Scientist: A tryptophan sits in an acidic loop of our target, the ribosome maturation factor RimM from Actinomycetes. We start with a 74-residue minibinder against it.

The target sequence is MSQVVARLGKPHGIRGEMTVEVRTDDPDERFTPGATFGTDPDIGTLTLTRARWHRDRLMLTFDEVPDRNRAEEIRNTLITVDVSETDDEDAWYIDDLVGAEVVHSGSVIGTVSAVTPGAAQDLIHVELADSGREVMIPFVEEIVPVVDLDNNRVEIDPPAGLLDM

The starting binder is HMTEEEKFQIFLKLYMSIILKALEKGTILSGYLYDENGKPVSEMTEEELKEFKDEELKKDIEEDAEKVFKANFN

Colleague: Every structure and binding outcome here is a computed prediction, not a measurement.

Scientist: Tell me whether swapping binder tyrosine 34 to phenylalanine and proline 40 to isoleucine affects binding.

Colleague: It seems to: predicted binding weakens sharply. Both original loop residues rest against target Trp53, and Tyr34 also meets target His54 and Arg55. The variant cannot be placed reliably, so contacts offer no explanation. The start remains the current lead.

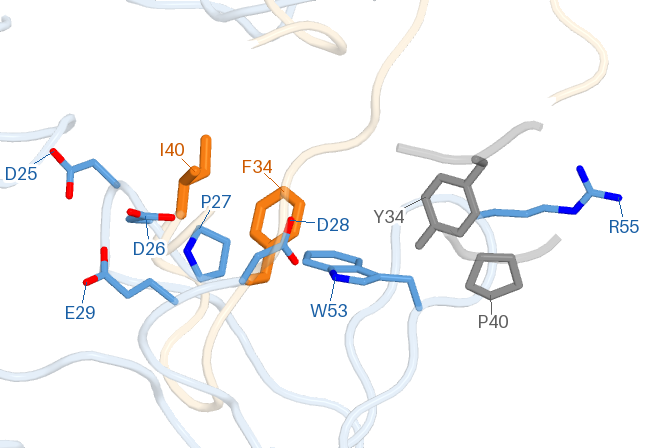
Tyrosine 34 to phenylalanine and proline 40 to isoleucine, overlaid on the earlier pose near target Trp53 and Arg55, with old side chains gray, new ones orange and target residues blue. Only one of the repeated predictions is pictured each time, with dashes for its possible hydrogen bonds; the text counts only contacts that most of the models share.

Scientist: Up, down, or flat: binding after leucine 29 to arginine and aspartate 60 to leucine?

Colleague: Up, as modelled, and both swaps carry forward. Like the leucine, binder Arg29 lies against target Phe139 and Val140, but it adds hydrogen bonds to the backbone of target Phe139, Val144 and Pro145. In the binder's third helix, Leu60 keeps target Ala119 but leaves Ala120. The pose shifts, bringing binder Tyr32 and Leu33 to target Trp92. Neither swap alone can take the credit.

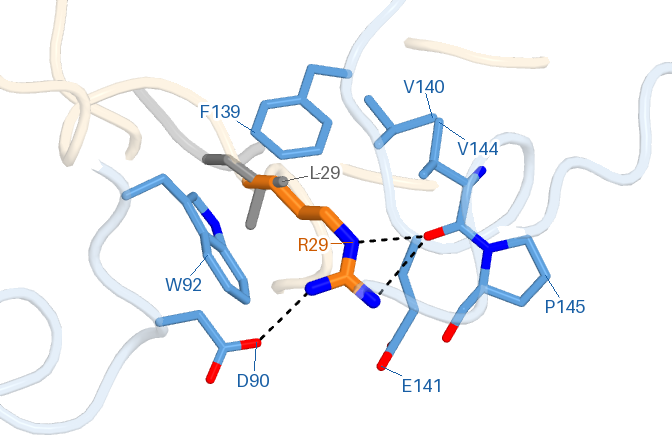
Leucine 29 to arginine, with target Phe139, Val144 and Pro145.

Scientist: Assuming a variant with tyrosine 34 to methionine and aspartate 64 to leucine were built, would it beat the current lead?

Colleague: Probably not; it is predicted to fall far short. Binder Met34 preserves the backbone bonds to target Trp92 and Ile94. But binder Asp64, in the third helix, hydrogen-bonds to the backbone of target Ala119, Ala120 and Gln121. A leucine side chain cannot, which is the likelier cost.

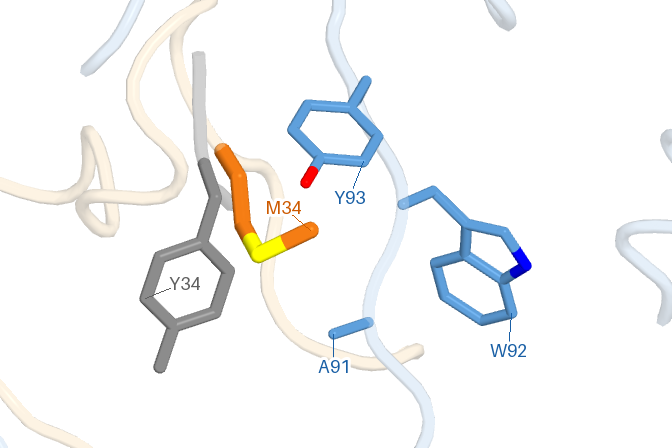
Tyrosine 34 to methionine, with target Ala91, Trp92 and Tyr93.

Scientist: Is arginine 29 to lysine, with serine 42 to asparagine, harmful or helpful?

Colleague: Harmful, the prediction suggests. Binder Lys29 loses arginine's bonds to target Val144 and Pro145, and binder Asn42 loses serine's bond to target Asp122. The pose shifts, and binder Tyr32 and Leu33 let go of target Trp92. Either swap could be responsible.

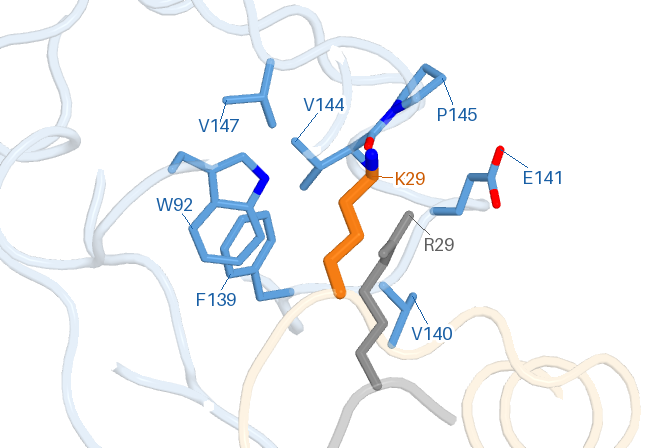
Arginine 29 to lysine, with target Phe139, Val144 and Pro145.

Scientist: What verdict would you give serine 30 to threonine and tyrosine 32 to lysine?

Colleague: Favourable; predicted binding goes up, and both join the current lead. Binder Thr30 bonds to the backbone of target Ala120 instead of Asp122. Binder Lys32 keeps the backbone bond to target Trp92 and leans on that residue instead of Asp90. Its positive charge may suit this acidic loop.

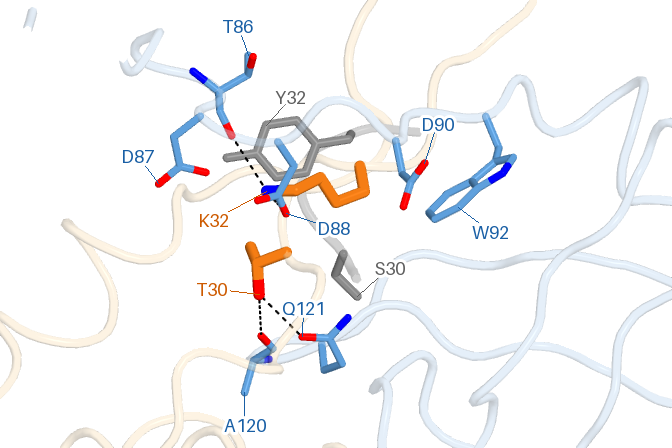
Tyrosine 32 to lysine and serine 30 to threonine, with target Asp90, Trp92 and Ala120.

Scientist: Tell me whether lysine 32 to valine and leucine 60 to aspartate affect binding.

Colleague: They seem to: computed binding weakens greatly. Binder Val32 keeps only the backbone bond to target Trp92, while binder Asp60 puts a charge back beside target Ala119 and Ala120. The pose moves, and binder Ser42 loses target Asp122. Reduced packing on the tryptophan may contribute.

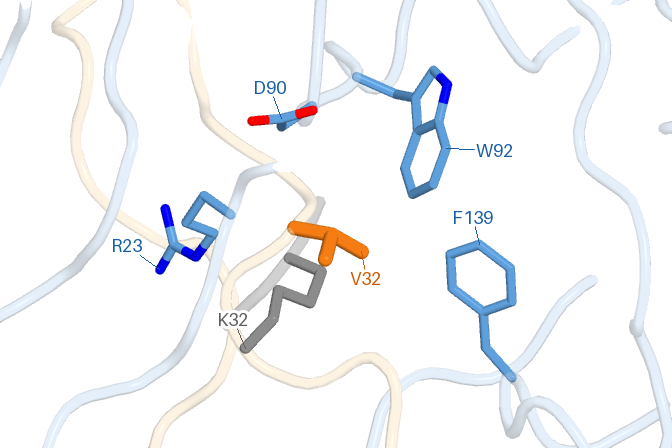
Lysine 32 to valine, with target Asp90 and Trp92.

Scientist: Up, down, or flat after isoleucine 28 to proline and arginine 29 to leucine?

Colleague: Down, by prediction. Binder Pro28 gives up isoleucine's contact with target Gln121. Binder Leu29 only grazes the surface, losing arginine's hold on target Trp92, Phe139, Glu141 and Val144. Together they probably loosen this stretch of loop.

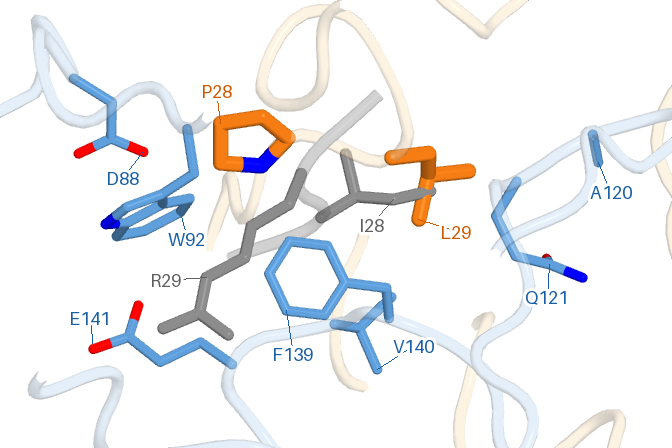
Arginine 29 to leucine and isoleucine 28 to proline, with target Trp92, Gln121 and Phe139.

Scientist: Would a variant with tyrosine 15 to glutamate and aspartate 64 to lysine beat the current lead?

Colleague: Probably not; expected binding falls far short. Binder Tyr15, in the first helix, normally covers target Pro138, and binder Asp64 holds the target backbone around Ala120. The new charges plausibly suit neither spot, but no dependable pose emerges to show it.

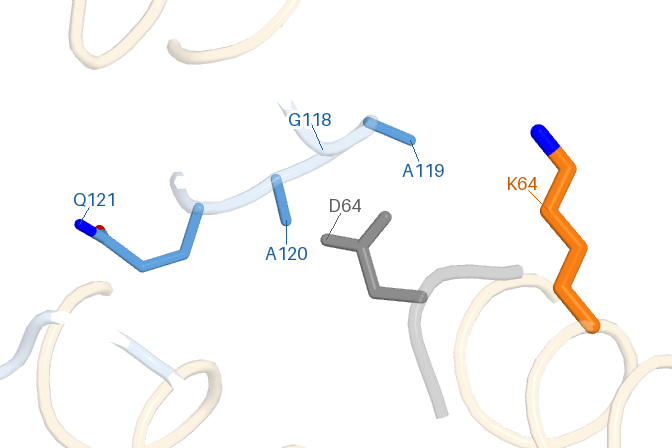
Aspartate 64 to lysine, overlaid on the earlier pose beside target Gly118 through Gln121.

Scientist: Is leucine 33 to tyrosine, with isoleucine 61 to aspartate, harmful or helpful?

Colleague: Very harmful, as modelled. Binder Leu33 nestles among target Trp92, Leu97, Asp122 and Phe139; tyrosine, perhaps too bulky, meets target Ile94 instead, and the pose shifts. Binder position 61 only skims the target either way, though aspartate could disturb the binder's own fold.

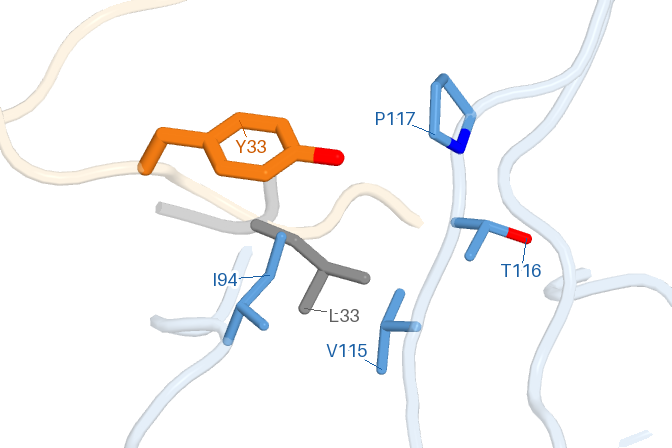
Leucine 33 to tyrosine, with target Ile94, Val115 and Pro117.

Scientist: What is your verdict on arginine 29 to tyrosine and asparagine 72 to isoleucine?

Colleague: Unfavourable; predicted binding drops steeply. Binder Tyr29 retains arginine's contacts, including the bond to target Val144. Binder Ile72, in the third helix, loses asparagine's bonds to the backbone of target Met136 and Leu162, making it the stronger suspect.

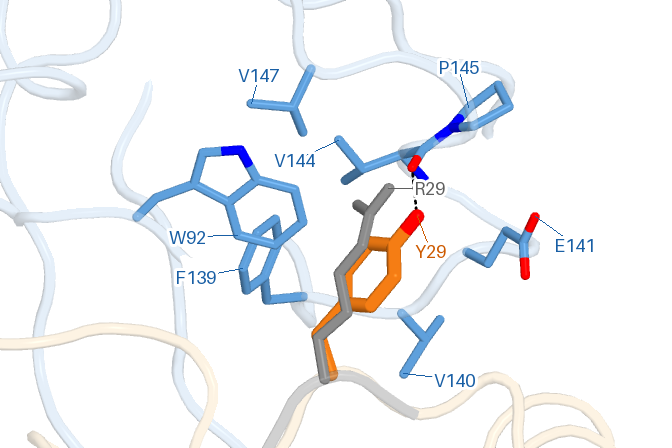
Arginine 29 to tyrosine, with target Trp92, Phe139 and Val144.

Scientist: Tell me whether lysine 32 to arginine and tyrosine 34 to phenylalanine affect binding.

Colleague: They seem to: predicted binding improves, and both enter the current lead. Binder Arg32 keeps its hold on target Trp92, reaches Glu89 and bonds to the backbone of Asp90, plausibly through its broader charged group. Binder Phe34 keeps tyrosine's contacts, including target Ala91 and Tyr93, so the hydroxyl looks dispensable here. The first trial's loss may therefore reflect the proline swap or the earlier pose.

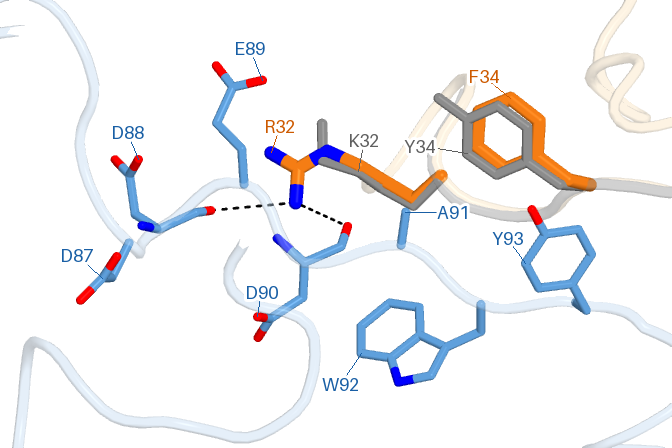
Lysine 32 to arginine and tyrosine 34 to phenylalanine, with target Glu89 through Tyr93.

Scientist: Up, down, or flat after arginine 32 to isoleucine and phenylalanine 73 to leucine?

Colleague: Far down, as computed. Binder Ile32 loses the bond to target Asp90. Binder Phe73 spans target Leu162 through Met165, whereas the smaller leucine reaches only Met165. Both losses could matter.

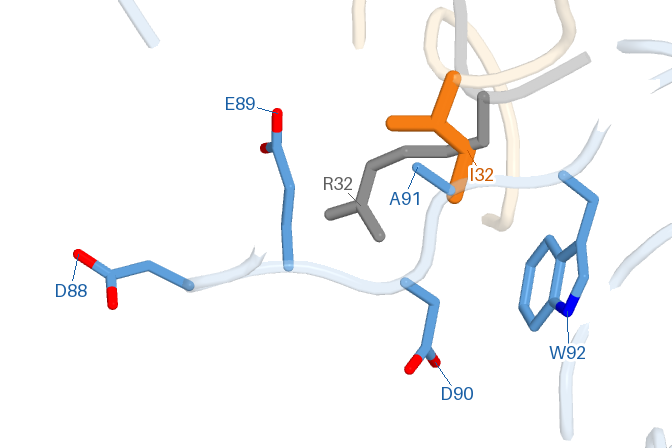
Arginine 32 to isoleucine, with target Glu89, Asp90 and Trp92.

Scientist: If built, would a variant with arginine 29 to valine and valine 41 to tyrosine beat the current lead?

Colleague: Probably not; it is predicted to trail badly. Binder Val29 loses target Glu141 and the bond to Val144. In the binder's loop, Tyr41 leaves target Asp122 and gains Val115 and Thr116, apparently without making up the difference.

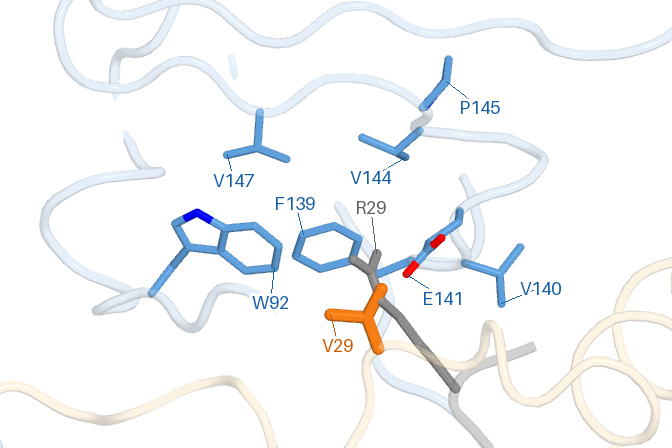
Arginine 29 to valine, with target Phe139, Glu141 and Val144.

Scientist: Is threonine 27 to glutamate, with aspartate 64 to proline, harmful or helpful?

Colleague: Harmful, according to the prediction. Binder Glu27 loses threonine's hydrogen bond to target Glu142 and brings a like charge near target Glu141. Binder Pro64 forfeits aspartate's bonds to the target backbone and may strain its helix.

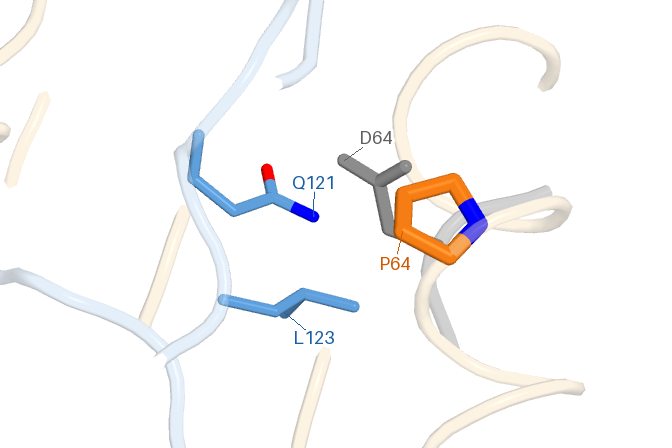
Aspartate 64 to proline, with target Gln121 and Leu123.

Scientist: What verdict would you give threonine 27 to methionine and isoleucine 28 to methionine?

Colleague: Unfavourable; modelled binding goes down. Binder Met27 also lacks the bond to target Glu142, and binder Met28 moves from target Gln121 to Val140. Threonine's hydroxyl may matter, though neither trial isolates it.

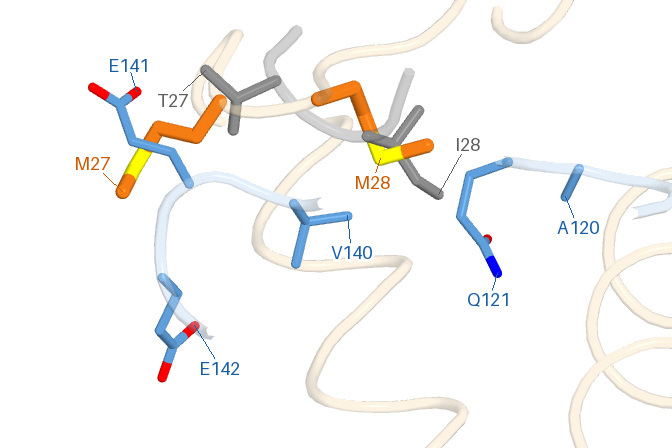
Threonine 27 and isoleucine 28 each to methionine, with target Gln121, Val140 and Glu142.

Scientist: Tell me whether isoleucine 10 to phenylalanine and aspartate 64 to histidine affect binding.

Colleague: They seem to: predicted binding weakens severely. Binder position 10, in the first helix, just brushes target Met165 either way. Binder His64 bonds to target Gln121 but loses aspartate's grip on that loop's backbone, the probable cause.

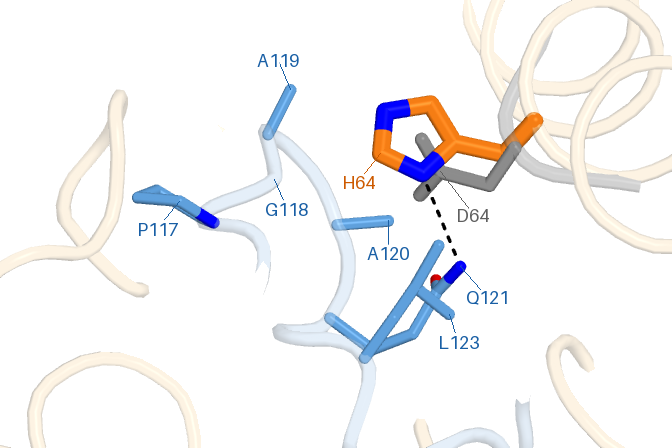
Aspartate 64 to histidine, with target Gly118 through Gln121.

Scientist: Up, down, or flat after isoleucine 10 to phenylalanine and threonine 30 to valine?

Colleague: About flat, as predicted, so the current lead stands. Both binder positions have only glancing contact before and after, 10 with target Met165 and 30 around target Ala120. Binder Phe10 thus seems tolerated, pointing to the histidine in the previous trial.

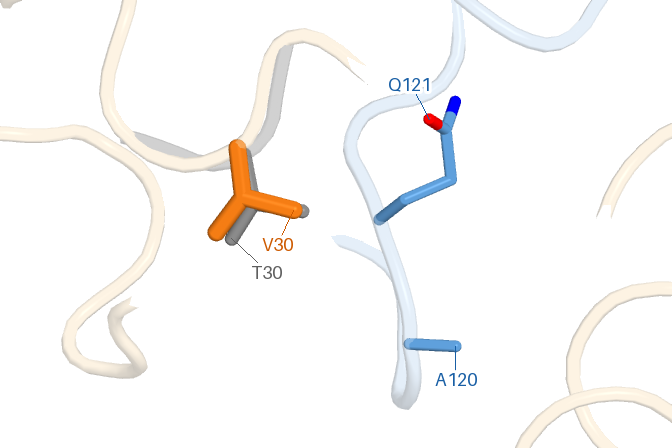
Threonine 30 to valine, with target Ala120 and Gln121.

Scientist: Which design comes out best?

Colleague: The binder carrying Arg29, Thr30, Arg32, Phe34 and Leu60. It is predicted to bind far better than the start, with a confidently modelled interface.

Its sequence is HMTEEEKFQIFLKLYMSIILKALEKGTIRTGRLFDENGKPVSEMTEEELKEFKDEELKKLIEEDAEKVFKANFN

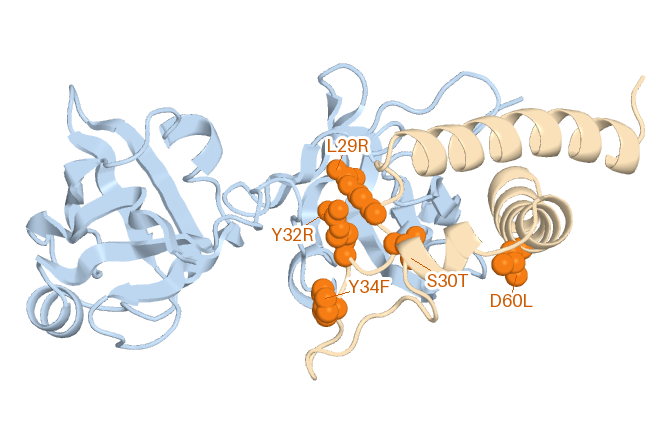
The final complex, target pale blue and binder pale orange, with side chains that differ from the start as orange spheres.

Scientist: What does this target want from a binder?

Colleague: The swaps come in pairs, so individual roles are inferred. The predictions favor a binder loop that pairs with the backbone around target Trp92, with arginine at 32, leucine at 33 and an aromatic ring at 34. They also favor side chains that hydrogen-bond to target backbone: binder Arg29 to Val144, binder Asp64 to Ala119 through Gln121, and binder Asn72 to Met136 and Leu162. Binder Thr27 offers a hydroxyl to target Glu142, while binder Tyr15, Leu60 and Phe73 give hydrophobic cover to target Pro138, Ala119 and Leu162, respectively.

They argue against replacing binder Asp64 or Arg29, putting branched hydrophobic residues at 32 or 72, enlarging 33, shrinking 73, or placing an acid beside target Glu141.